The target is a bacterial PadR family transcriptional regulator.

Target sequence: MSSKPLVAAATKPLVLAILRRGENYGYQIIQKISEISGEELSWSEPMLYPFLQRLEKDGLIRSRWKIADNKRLRRYYRLTELGLAELENERLQWFKVQAYFKALLEEARRPIATER

Starting nanobody, numbered sequentially along the chain: QVQLVESGGGSVQAGGSLRLSCAASGSTSSISMYGWFRQAPGKEREGVAALLTKSGTTYYADSVKGRFTVSLDNAKNTVYLQMNSLKPEDTALYYCAAVRNIYRSDDFEKLVDYWGQGTQVTVSA

Predicted complex (target, then binder):
Amino acid sequence: MSSKPLVAAATKPLVLAILRRGENYGYQIIQKISEISGEELSWSEPMLYPFLQRLEKDGLIRSRWKIADNKRLRRYYRLTELGLAELENERLQWFKVQAYFKALLEEARRPIATER
Amino acid sequence: QVQLVESGGGSVQAGGSLRLSCAASGSTSSISMYGWFRQAPGKEREGVAALLTKSGTTYYADSVKGRFTVSLDNAKNTVYLQMNSLKPEDTALYYCAAVRNIYRSDDFEKLVDYWGQGTQVTVSA
Repeated sequence: MSSKPLVAAATKPLVLAILRRGENYGYQIIQKISEISGEELSWSEPMLYPFLQRLEKDGLIRSRWKIADNKRLRRYYRLTELGLAELENERLQWFKVQAYFKALLEEARRPIATER
Repeated sequence: QVQLVESGGGSVQAGGSLRLSCAASGSTSSISMYGWFRQAPGKEREGVAALLTKSGTTYYADSVKGRFTVSLDNAKNTVYLQMNSLKPEDTALYYCAAVRNIYRSDDFEKLVDYWGQGTQVTVSA
């Protein structure tokens, strides 16, 4: 399952949603999206890291280097206040489209009117 | 290309100080981060300190925070690691490292494009 345009449009809200739950380094984000999607979404490092760079440049996330549990120096990302606000805006827009879709599909379930 | 040459290692008693130097040469304007790693005998190499060249922001492993200071002299293209209050646990081969693109990976060691040869630090009890 993957419409390339739909997956691309979902990347931003999904990354922000993962980071709302806690600070993560990039590989953890790749693992988390794979788990949540039942391996239907498989983000790669060449795709994800430039995207994270863009989000940080836009002020939506911030990163820092720290030692992880395995004593490796890793780059962790977290949401900023602006990033949290953007996530809520993205969530509302996705739910809005879903509501439109649901309404139209329920209307489509009405019997077709007979001719006059 | 970038070349990194460490110096300043040696033997010191616990509580002493050493200052390591890492002279960078070549196309150093492309470097966005310098760092120090160390590897003790029989152990995995570990990150010690890092410095972003653009902002000057520094990062330290918890085990050295407050005792070690990383700095950069842009005019000399030289990275320093000032090591104070040294402990026997700090005994290791210390490596200078340089990174061009910090957005290639979330793992500092995987980011390293250029390594120095290492300089030995020995701290006796």

All structures and effects on binding described here are computed predictions rather than measurements.

The first round combines Y59G, Y103K and D106K. In the binder, Tyr59 of CDR2 rests against target Arg64 and Trp65, while Tyr103 of CDR3 touches target Gln53 and hydrogen-bonds to Glu56 and Arg75. Asp106, also in CDR3, forms a salt bridge with target Arg74 and hydrogen-bonds to Tyr49 and the backbones of Gly26, Tyr27 and Arg75. In the modelled complex, the variant binds far less favorably than the starting nanobody, which remains the working design. No reliable binding position emerges, and the three effects cannot be separated here.

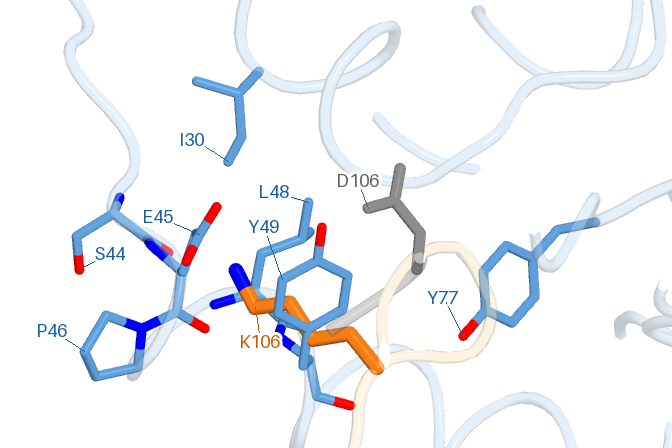
D106K laid onto the earlier design's pose near target Glu45, Tyr49 and Tyr77, with the old side chain gray, the new one orange and target residues blue. Here and below, any dashes link polar atoms that lie close in one sampled model; a bond that most other predictions lack is treated as absent in the text.

Round 2 makes D106R alone, replacing the aspartate that pairs with target Arg74. Predicted binding is greatly diminished, and the mutation is dropped. The variant cannot be placed with confidence. A site offering an arginine and backbone amides probably needs a compact, negatively charged hydrogen-bond acceptor, a role neither arginine nor lysine can fill.

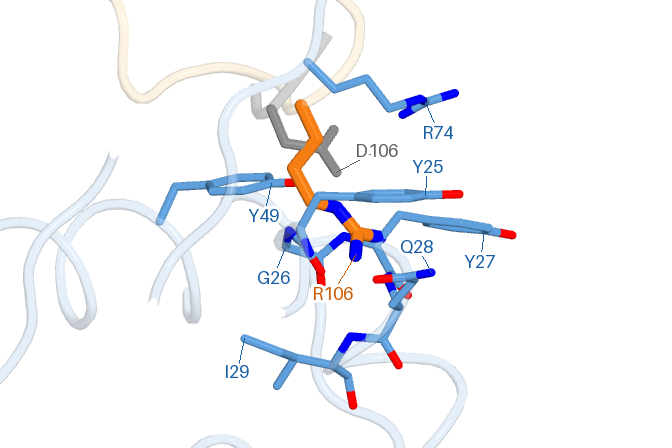
D106R laid onto the earlier design's pose near target Gly26, Tyr27, Tyr49 and Arg74.

Round 3 tests F108W in CDR3, where Phe108 lies against target Trp65 and Leu73 and shares a backbone hydrogen bond with the latter. For this binder, F108W is predicted to hinder binding, so phenylalanine stays. The new contacts are uncertain, but the larger indole may fit this hydrophobic patch poorly.

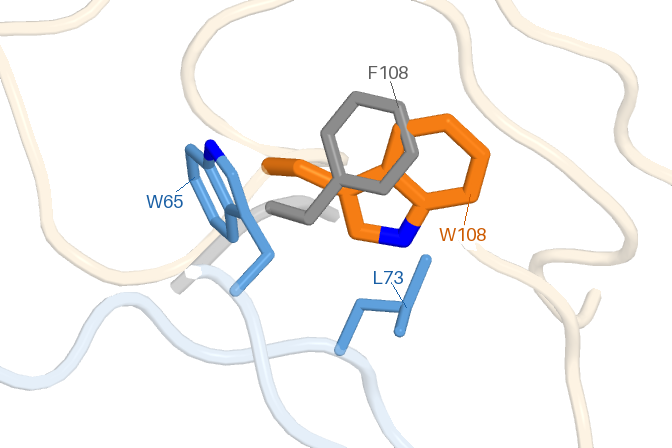
F108W beside target Trp65 and Leu73.

Round 4 introduces S105T at a CDR3 serine that only grazes target Tyr49 and Trp65. The variant's computed binding parallels that of the working design, and it is not adopted. Threonine brushes target Glu45 and Tyr49, suggesting that the added methyl finds little to engage.

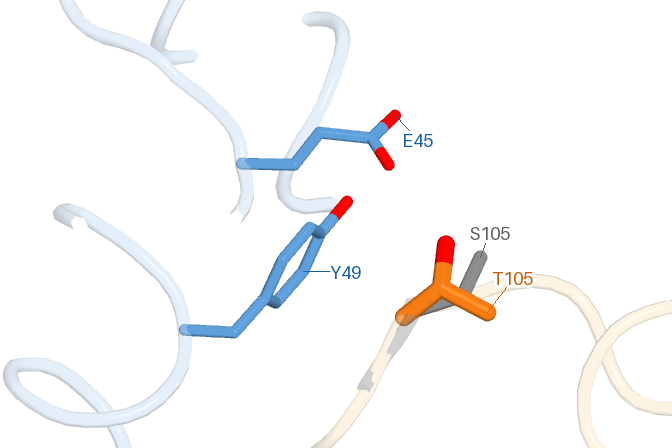
S105T beside target Glu45 and Tyr49.

Round 5 makes I102T in CDR3, where Ile102 meets target Arg75 through packing and a backbone hydrogen bond. In simulations, the variant binds about as favorably as the working design, which is retained. Thr102 keeps the backbone bond, adds a hydrogen bond to Arg75 and touches target Trp65. Binder Tyr103 meanwhile loses its bond to Arg75, so the changes may cancel.

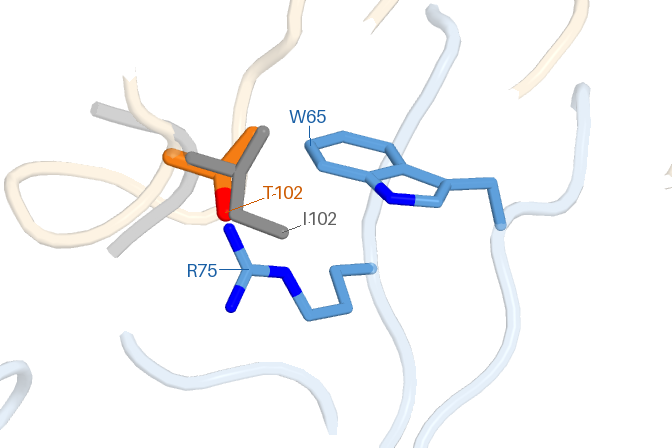
I102T beside target Trp65 and Arg75.

Round 6 isolates Y59G, removing the ring that rests on target Arg64 and Trp65. Modelled binding is diminished, and the mutation is set aside. With no dependable structure the cause is unclear, although glycine may loosen the backbone as well as remove contact.

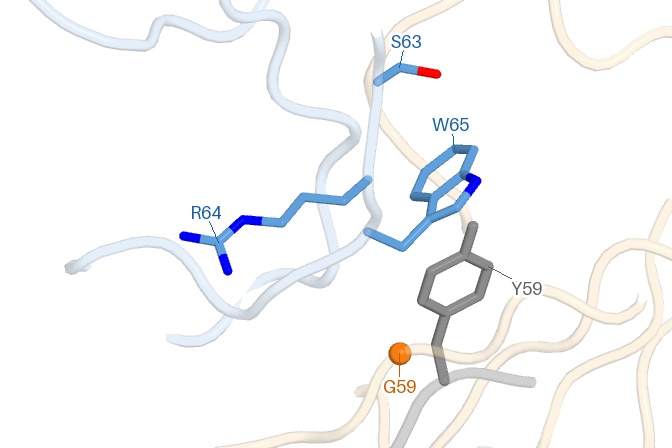
Y59G beside target Ser63, Arg64 and Trp65.

Round 7 applies Y103L to the tyrosine that touches target Gln53 and hydrogen-bonds to Glu56 and Arg75. The mutation is expected to help binding and enters the working design. Leu103 keeps only the Gln53 contact, but binder Phe37, Ile102 and Asp106 gain packing against target Leu73, Trp65 and Arg75, respectively. The tyrosine's hydrogen bonds appear dispensable, and its replacement may let the surrounding interface settle closer.

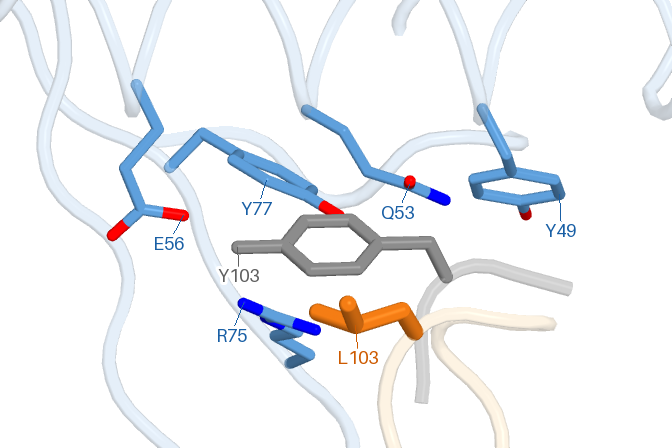
Y103L beside target Gln53, Glu56 and Arg75.

Round 8 combines L52F, Y59V and F108L. In CDR2, Leu52 skims target Trp65 and Tyr59 leans on it, while Phe108 in CDR3 contacts target Leu73. The variant's predicted binding falls far short of the working design's, and nothing is kept. All three new side chains reach Trp65, and Val59 also meets target Lys66 and Ile67. However, binder Met33, Phe37 and Asp106 lose packing against target Trp65, Leu73 and Arg75, respectively, so the local gains may come at the expense of the wider fit.

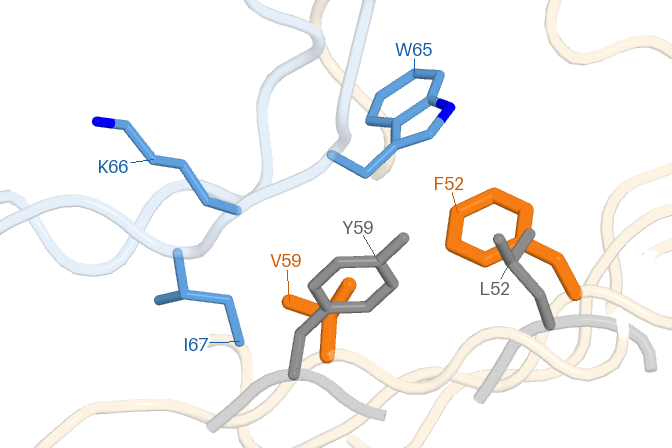
Y59V and L52F beside target Trp65, Lys66 and Ile67.

Round 9 takes F108L alone, replacing the ring that sits on target Leu73. In the computed complex, the variant binds far less favorably than the working design and is discarded. Its position on the target is unresolved. Since tryptophan also fares poorly, the site seems to need the shape of phenylalanine, beyond hydrophobicity alone.

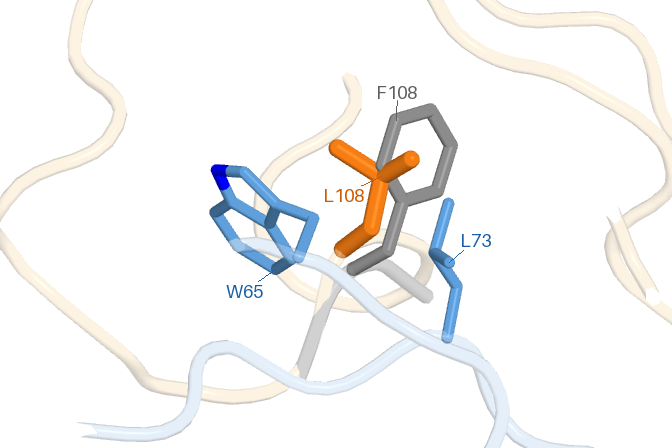
F108L beside target Trp65 and Leu73.

Round 10 makes Y59A, shortening the side chain that leans on target Trp65. Predicted binding is enhanced, and Ala59 joins Leu103 in the working design. Alanine makes only faint contact with target Trp65, Lys66 and Ile67, but binder Leu52 now presses on Trp65 and binder Met33 on target Leu73. Removing the ring plausibly lets these neighbors approach, while alanine retains a backbone restraint that glycine lacks.

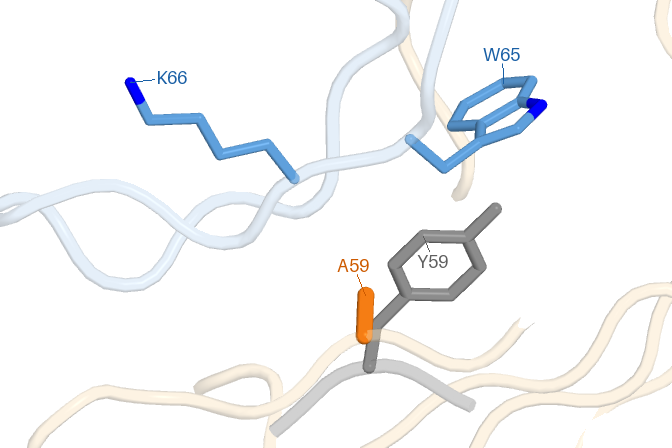
Y59A beside target Trp65 and Lys66.

Round 11 tests D107L in CDR3, where Asp107 forms salt bridges with target Arg72 and Arg74. The mutation is modelled as roughly binding-neutral and is not taken up. Leu107 lies against both arginines, so nonpolar contact may make up for the lost charge pairing.

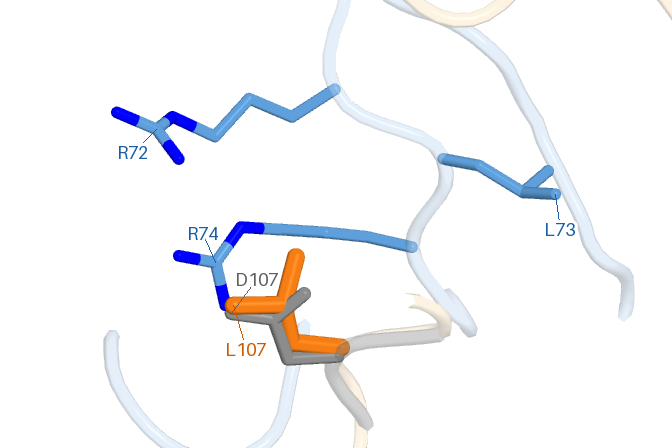
D107L beside target Arg72, Leu73 and Arg74.

Round 12 introduces L111I at a CDR3 leucine that abuts target Trp65. The variant's expected binding is on a par with the working design's, and leucine stays. Isoleucine hardly reaches Trp65, which suggests that this particular contact contributes little.

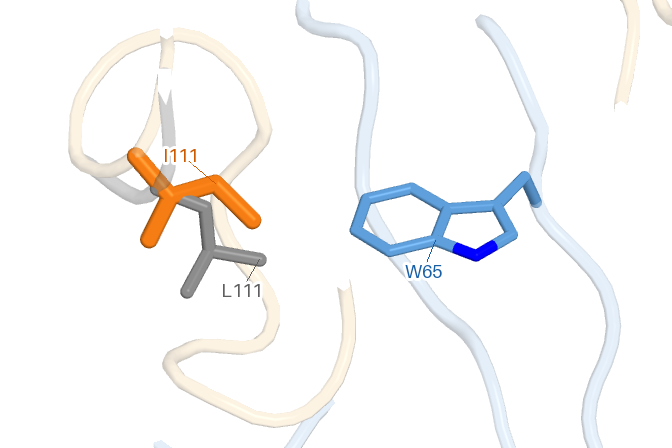
L111I beside target Trp65.

Round 13 makes A59H, where alanine lightly touches target Trp65, Lys66 and Ile67. In simulations, the variant binds far less favorably than the working design, so Ala59 remains. No trustworthy pose results. Size alone is an unlikely cause, because the larger tyrosine was accommodated earlier, but the polar imidazole may suit this surface poorly.

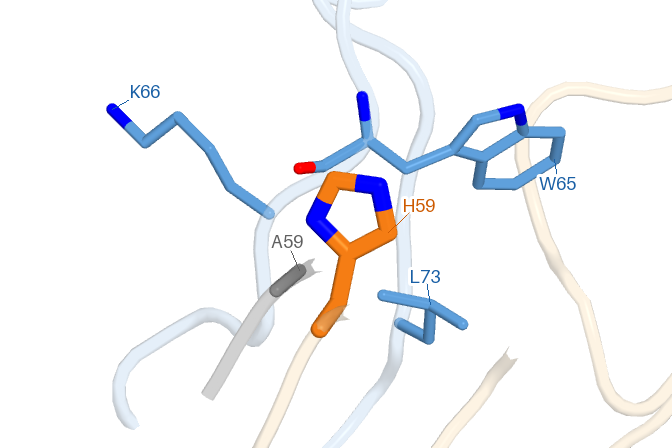
A59H beside target Trp65, Lys66 and Leu73.

Round 14 applies I102V to the isoleucine that now contacts target Trp65 and makes a backbone hydrogen bond to Arg75. Computed binding is diminished, and the mutation is dropped. Val102 still touches Trp65 but loses the hydrogen bond. The similarly sized threonine kept that bond and was tolerated in an earlier design, so loop placement may matter more than side-chain volume.

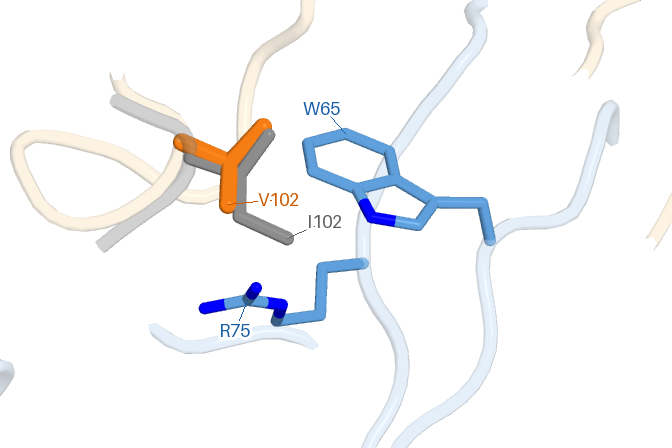
I102V beside target Trp65 and Arg75.

Round 15 combines V99A, L103W and D107L, all in CDR3. Val99 has no consistent target contact, Leu103 touches target Gln53, and Asp107 pairs with target Arg72 and Arg74. Together the mutations are predicted to help binding, and all three enter the working design. Ala99 still makes no regular contact, Trp103 spans target Gln53 and Arg75, and Leu107 lies along Arg72 and Arg74. Binder Ile102 loses its contact with target Trp65, and binder Asp106 is no longer close to the like charge of target Glu45. Broader packing by the indole and reduced repulsion could both contribute, but no single mutation can be credited, and D107L alone was neutral.

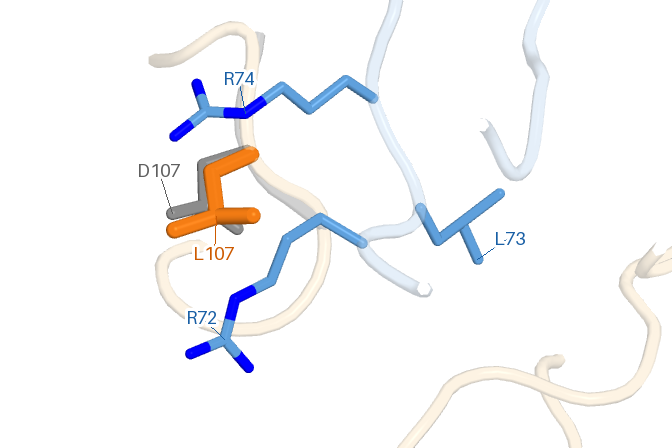
D107L beside target Arg72, Leu73 and Arg74.

Round 16 combines L52G, I102V and L107V. Binder Leu52 rests on target Trp65, Ile102 makes its backbone bond to target Arg75, and Leu107 contacts target Arg72 and Arg74. In predicted binding, the variant greatly underperforms the working design and is rejected. Gly52 has no lasting contact, Val107 keeps only Arg74, and binder Met33 parts from target Leu73. Val102 retains the backbone bond this time and packs against Trp65 and Arg75, while binder Ala59 and Trp103 also gain contacts. The lost packing may outweigh these gains, although the individual effects are unresolved.

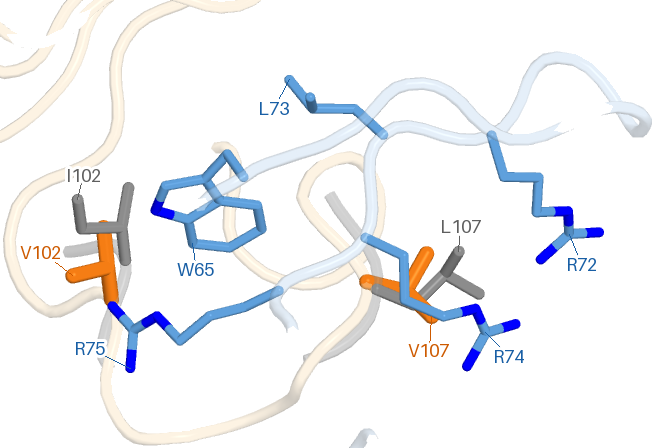
L107V and I102V beside target Trp65, Arg72, Arg74 and Arg75.

The best design overall comes from round 15. It differs from the start by Y59A, V99A, Y103W and D107L, and is predicted to bind far better, with a confidently modelled interface.

Final sequence: QVQLVESGGGSVQAGGSLRLSCAASGSTSSISMYGWFRQAPGKEREGVAALLTKSGTTAYADSVKGRFTVSLDNAKNTVYLQMNSLKPEDTALYYCAAARNIWRSDLFEKLVDYWGQGTQVTVSA

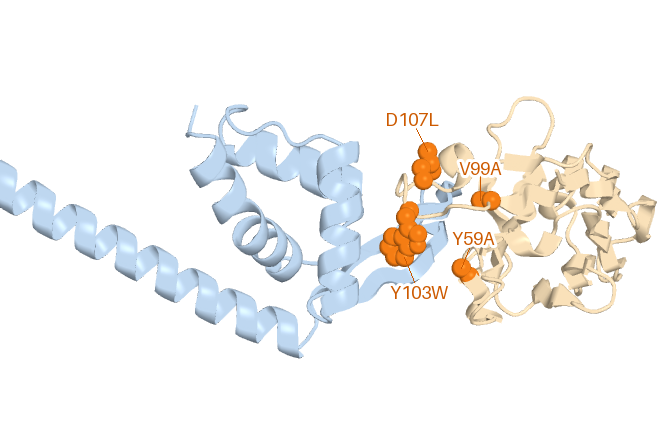
The whole final complex, with the target pale blue, the binder pale orange and the side chains that differ from the start as orange spheres.

Against this target, the predictions favor a binder anchored by two CDR3 residues: aspartate at 106, facing target Arg74, Tyr49 and the Gly26–Tyr27 backbone, and phenylalanine at 108, against target Trp65 and Leu73. Binder Met33, Phe37 and Leu52 surround the same hydrophobic patch, apparently most effectively with alanine at 59. Position 103 favors a hydrophobic side chain against target Gln53, either leucine or, alongside Ala99 and Leu107, tryptophan. Position 102 accepts isoleucine or threonine, both of which keep the backbone bond to target Arg75. Position 107 takes aspartate or leucine, each reaching target Arg72 and Arg74, and conservative changes at 105 and 111 matter little. The predictions argue against a positive charge at 106, leucine or tryptophan at 108, glycine or histidine at 59, and valine at 102.